# Reading a minibinder interface on an AbiEii toxin, one side chain at a time

A phenylalanine on one of the target's helices offers its aromatic ring to a binder, amid a site of leucines and charged residues. The target is the nucleotidyl transferase AbiEii toxin of a type IV toxin-antitoxin system from the Terrabacteria group, and the sequence here may cover just one domain.

Target sequence: MNKFYVKTDSELRILITNAATKMKLSEEVVEKDYWISFLLDYIFNQNRWSNSFTFKGGTSLSKCFNLIKRFSEDIDLILDWRLFGYQDDEPYIQRSKSGQNKFNLEMNEKVTTFLKDEFVKVLNEDLKEFNLEFWIDPNDPNSVLCKYPLLFEPNYLFNKIKLEIGCLGKWTPAEHVKIKPLISQVYPDVFKEYSTIRTINPERTFWEKALILHSVCNKPEEN

The minibinder has 89 residues and meets the target with its third and fourth helices.

Starting sequence: LEGLSTEELTEAAANVLEKIYDEPGVGEDELERVLSVAARSSATQREAIFFYFRIEDRFDQRLPPTERTQYASNVFLRLALRVFRRVFQ

All structures and effects below come from computational prediction, not measurement, and real binding may differ. Each design makes a replacement in the parent sequence, the best binder sequence up to that point, and is compared with it.

## 1. Y52E

Q: What happens when Y52E exchanges a tyrosine in binder helix 3 for glutamate?

A: The predicted effect is strongly negative. Tyr52 rests against target Phe206 and Lys209, whereas the glutamate design cannot be placed reliably on the target. A small, charged group is probably a poor substitute for a broad ring beside Phe206.

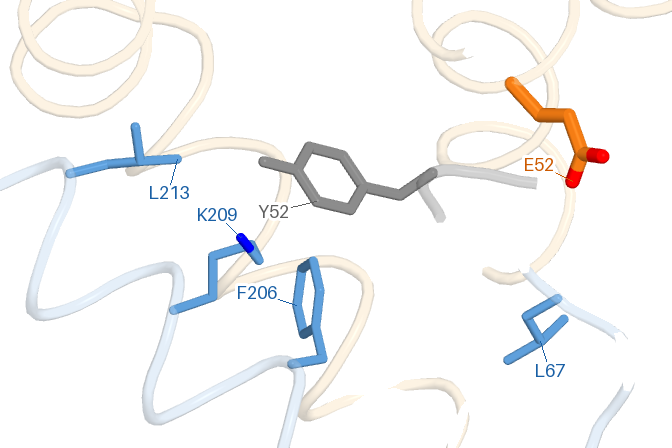
Y52E overlaid on the parent's pose, with the old side chain gray, the new one orange, and target residues including Phe206 and Lys209 blue. These views use one predicted model apiece and draw its polar contacts as dashes; the text goes by what most predictions agree on, which may be fewer bonds.

## 2. E56D

Q: E56D keeps a negative charge in helix 3 but shortens the side chain. How does it fare?

A: This design is expected to be a much weaker binder. Glu56 lies along target Lys209 and forms a salt bridge with it; with aspartate, the binding arrangement is uncertain. Shorter reach could be responsible, as could aspartate's lower preference for helices.

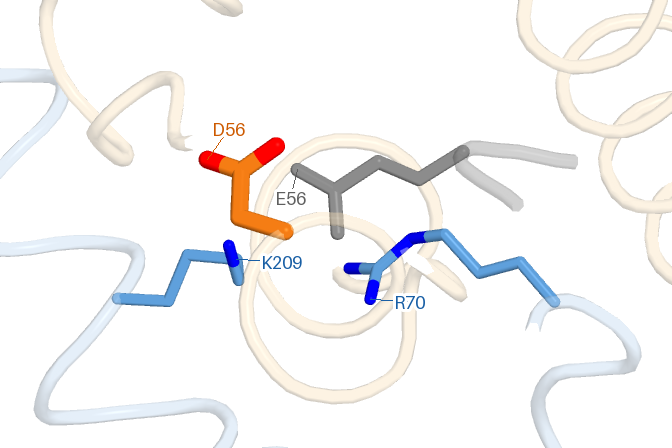
E56D superimposed on the parent's pose, with target Arg70 and Lys209.

## 3. D57Y

Q: What does D57Y do by placing an aromatic ring one step further along helix 3?

A: It is predicted to impair binding. Asp57 touches target Ile68 and hydrogen bonds to the backbone of Lys69 in the same loop. No dependable complex emerges with tyrosine, which may be too long to reproduce that bond.

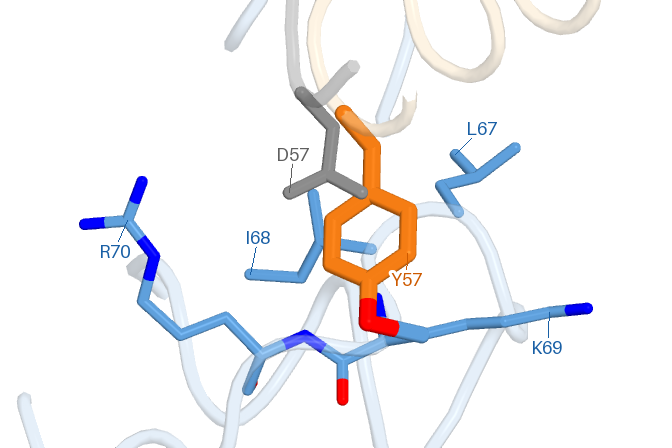
D57Y beside target Leu67, Ile68, Lys69 and Arg70.

## 4. Q70E

Q: How does helix 4 respond when Q70E turns an amide into an acid?

A: The replacement is predicted to be tolerated, with no clear gain, so the parent sequence stays. Gln70 hydrogen bonds to the backbone of target Val216 and Cys217 and touches Asn223. Glu70 keeps no consistent contact, suggesting that those interactions contribute little.

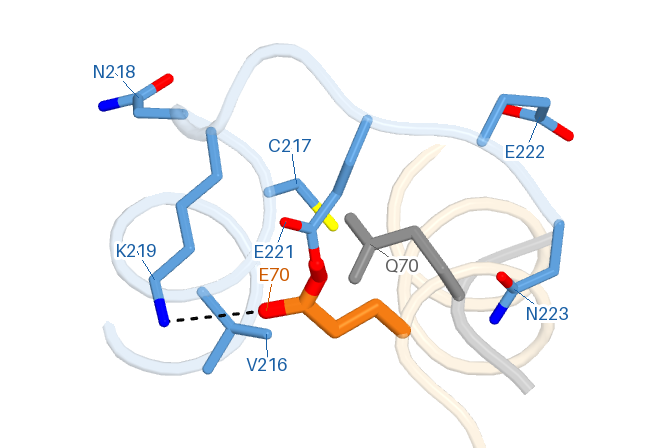
Q70E near target Val216, Cys217 and Asn223.

## 5. I49H

Q: I49H puts a polar ring in place of a hydrophobic side chain in helix 3. What follows?

A: Predicted binding is about the same, and Ile49 stays. Either residue lies against target Glu203 and Phe206, although some contacts shift elsewhere. Histidine seems able to cover this partly charged, partly aromatic surface as well as isoleucine does.

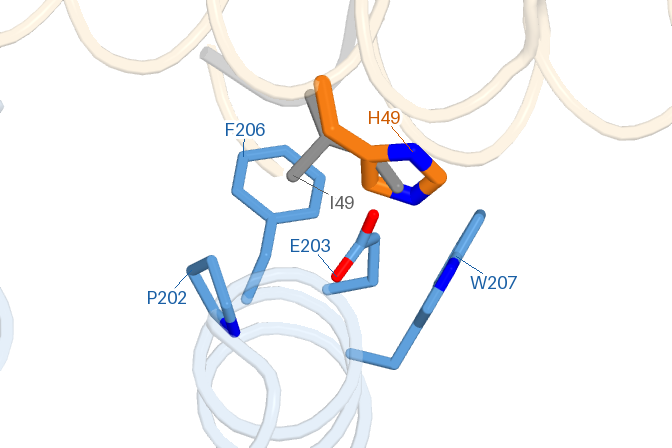
I49H with target Pro202, Glu203, Phe206 and Trp207.

## 6. D57P

Q: What is the effect of proline in helix 3, introduced by D57P?

A: It is predicted to be severely damaging. The binder's placement becomes unreliable, and proline has no group to replace the hydrogen bond from Asp57 to the target's Lys69 backbone. Lacking a backbone NH, it probably disturbs the helix too.

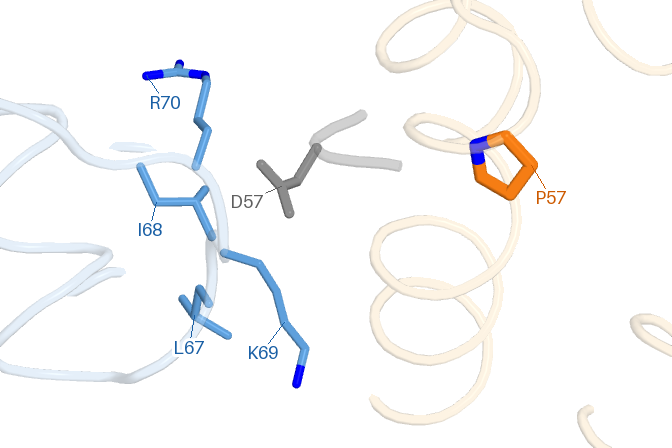
D57P laid onto the parent's pose, beside target Ile68, Lys69 and Arg70.

## 7. L79I

Q: Does moving a side chain's branch point with L79I matter in helix 4?

A: The predicted effect is neutral, and the replacement is not kept. Neither Leu79 nor Ile79 consistently touches the target, so this conservative swap presumably leaves the binding surface alone.

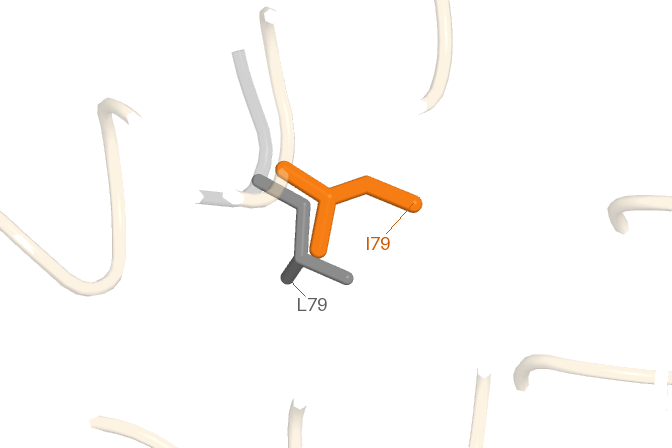
L79I, with no target residue near enough to be shown.

## 8. R46W

Q: What comes of R46W, which trades a positive charge in helix 3 for a large aromatic group?

A: The modelled interface deteriorates sharply. Arg46 forms salt bridges with target Glu175 and Glu203 and leans on Pro202. With tryptophan, no convincing bound arrangement appears, plausibly because a neutral ring cannot complement these acidic residues.

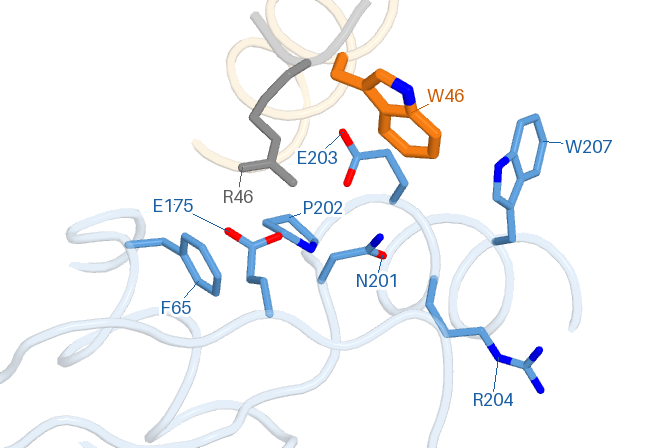
R46W overlaid on the parent's pose, with target Glu175, Pro202 and Glu203.

## 9. D57L

Q: How does D57L, which brings in a helix-friendly leucine, compare with the parent sequence?

A: A weaker binder is expected. Leucine cannot hydrogen bond to the target's Lys69 backbone through its side chain as Asp57 does, and the complex is poorly defined. Together with tyrosine and proline, this suggests that the loop prefers a short, polar partner.

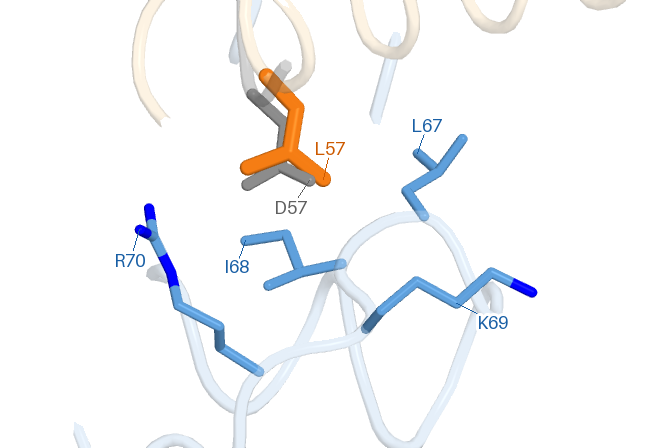
D57L next to target Leu67, Ile68, Lys69 and Arg70.

## 10. D60G

Q: What happens when D60G removes an acidic side chain from helix 3?

A: This is predicted to improve binding greatly, and the design becomes the parent sequence. Neither Asp60 nor Gly60 holds a steady target contact. Elsewhere, binder Ile49 gains target Trp207, binder Asn74 moves from target Cys217 to Leu213, and binder Phe76 loses Leu213. These shifts do not clearly explain the gain; removing the charge or loosening the backbone may let the helix settle better.

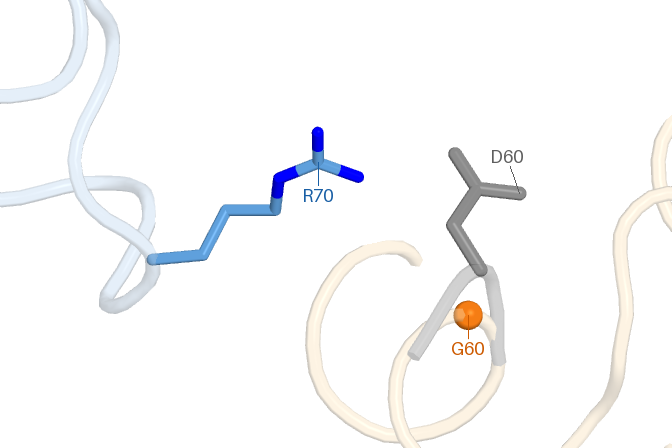
D60G with target Arg70.

## 11. F50W

Q: F50W enlarges an aromatic ring in helix 3. What is the result?

A: The predicted effect is strongly negative. Trp50 touches target Phe65, Leu67 and Pro202 just as Phe50 does, so the contacts alone give no explanation. The larger ring may crowd this spot.

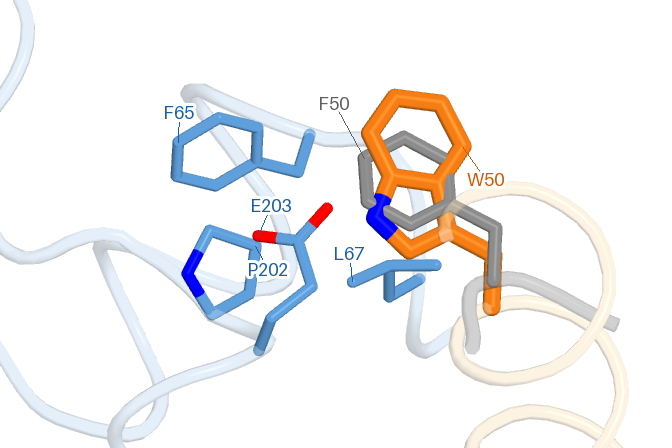
F50W among target Phe65, Leu67, Pro202 and Glu203.

## 12. R46N

Q: How does a small, neutral, polar side chain perform in R46N?

A: It is predicted to impair binding severely. Asparagine has neither the charge nor the length with which Arg46 pairs with target Glu175 and Glu203, and the binder's position becomes doubtful. Since tryptophan also fares badly, a long, positive side chain appears important here.

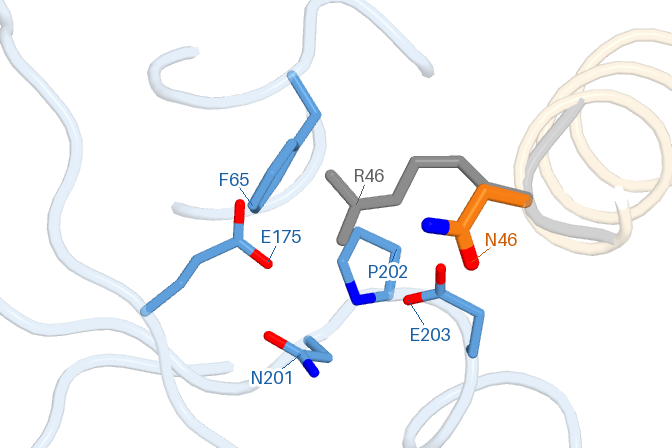
R46N superimposed on the parent's pose, near target Glu175, Pro202 and Glu203.

## 13. F53L

Q: What changes when F53L keeps a helix 3 position hydrophobic but removes its ring?

A: The modelled interface deteriorates. Phe53 spans target Leu61, Leu67, Pro202, Thr205 and Phe206, while leucine reaches only Pro202 and Phe206. Binder Leu77 and Ala80 also lose touch with target Lys209 and Phe206, respectively. Leucine probably underfills this largely hydrophobic patch.

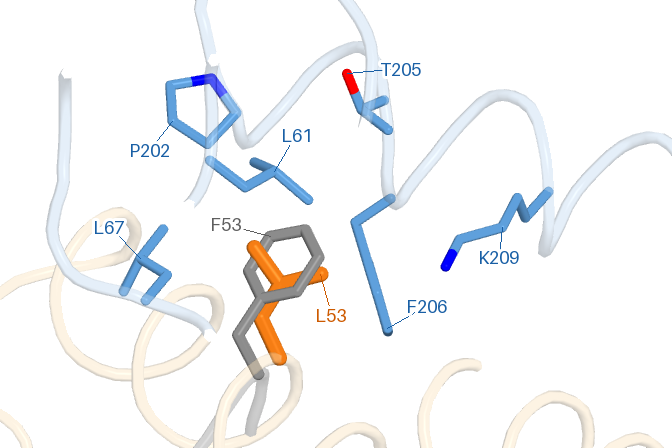
F53L with target Leu61, Leu67, Pro202, Thr205 and Phe206.

## 14. F50H

Q: Where does F50H, with its smaller and more polar ring, leave the design?

A: It is predicted to be tolerated, but does not displace the parent sequence. His50 retains target Leu67 and Pro202 and gives up Phe65, while binder Tyr52 and Phe53 pick up target Lys209. The contact with Phe65 therefore looks dispensable.

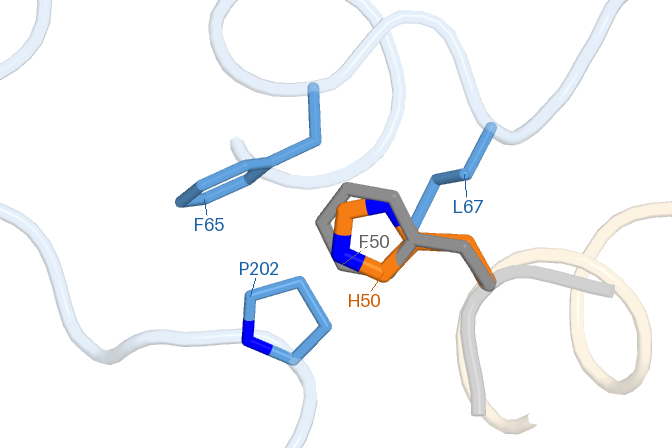
F50H beside target Phe65, Leu67 and Pro202.

## 15. F50E

Q: And what of F50E, which replaces that phenylalanine with a flexible acid?

A: The predicted effect is positive, and Glu50 joins Gly60 in the parent sequence. It keeps target Leu67 but loses Phe65 and Pro202. Binder Arg46 and Ile49 now reach Pro202, while binder Ile49 and Phe84 leave target Trp207. Glu50 makes no salt bridge to the target, so the benefit may come from a slimmer side chain letting its neighbours move in.

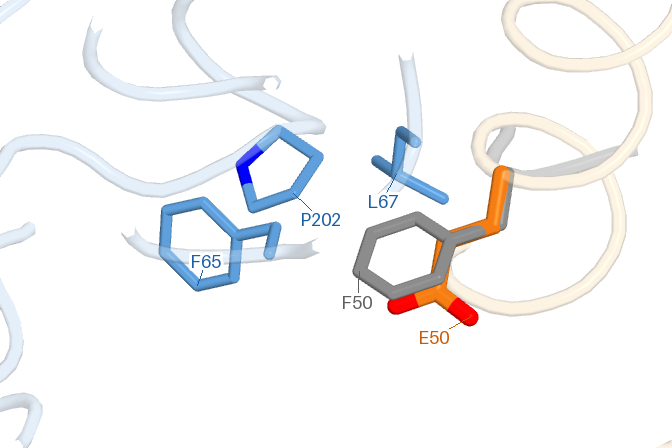
F50E with target Phe65, Leu67 and Pro202.

## 16. E50Y

Q: E50Y brings a ring back, this time carrying a hydroxyl. How does it compare?

A: The design is expected to be a far weaker binder. Tyr50 keeps target Leu67 and adds Pro202, but binder Arg46 and Ile49 lose Pro202, and binder Tyr52 loses target Lys209. As with tryptophan, bulk here may interfere with the seating of helix 3.

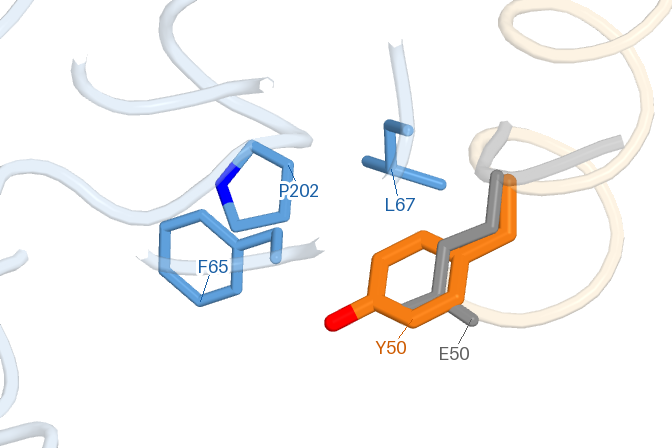
E50Y near target Phe65, Leu67 and Pro202.

## 17. R54A

Q: What does trimming a helix 3 side chain to a methyl group do in R54A?

A: It is predicted to be highly damaging. Arg54 hydrogen bonds to the backbone of target Asn66 and lies against Leu67, whereas alanine only grazes Leu67. Arginine's long stem and polar tip seem to help hold this loop.

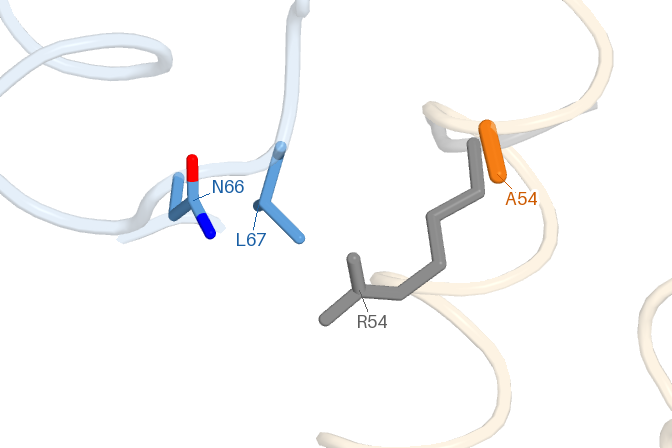
R54A beside target Asn66 and Leu67.

## 18. I55A

Q: How does the same trimming play out at the neighbouring position, in I55A?

A: It is predicted to be advantageous and is carried forward. Neither Ile55 nor Ala55 makes a lasting target contact, so direct interactions do not account for the result. Alanine's strong helix preference is one possible reason.

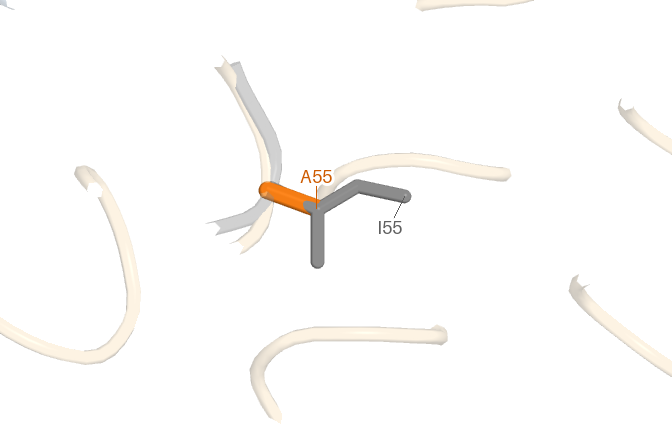
I55A, with no target residue close enough to appear.

## The resulting binder

The best design overall carries F50E + I55A + D60G. It has a confidently modelled interface and is expected to be a much stronger binder than the starting sequence.

Final sequence: LEGLSTEELTEAAANVLEKIYDEPGVGEDELERVLSVAARSSATQREAIEFYFRAEDRFGQRLPPTERTQYASNVFLRLALRVFRRVFQ

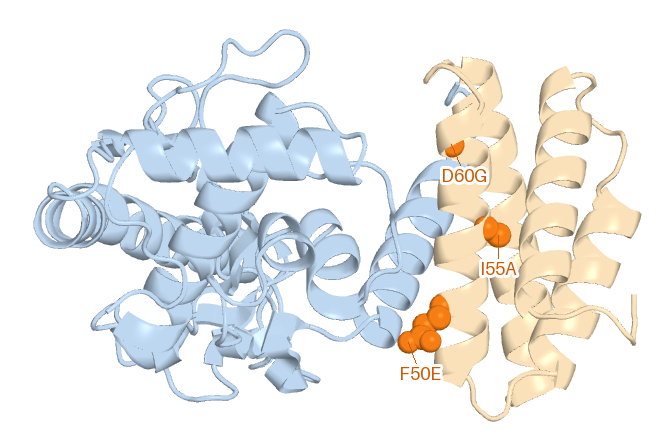
The whole final complex, with the target pale blue, the binder pale orange, and the side chains changed by F50E + I55A + D60G as orange spheres.

## What this target wants from a binder

The predictions favor an aromatic centre on binder helix 3, with Tyr52 against target Phe206 and Lys209, and Phe53 reaching from Phe206 across to target Leu61 and Leu67. In the final model, Leu77, Ala80, Leu81 and Phe84 of binder helix 4 also surround Phe206, although no replacement tests them.

Around that centre, the predictions favor polar side chains of particular reach: a long, positive Arg46 for target Glu175 and Glu203, Arg54 along target Leu67, and a short Asp57 for the target's Lys69 backbone. Glutamate is preferred to aspartate at binder position 56, which pairs with target Lys209 at the start and Arg70 in the final model.

Binder position 50 does best with glutamate among the residues tried, and glycine at 60 and alanine at 55 are favored without steady target contact. Positions 49, 70 and 79 each accept the one alternative tested. The changes to avoid, according to the predictions, are tryptophan or tyrosine at 50, loss of the rings at 52 and 53, loss of the arginines at 46 and 54, and aromatic, aliphatic or proline replacements at 57.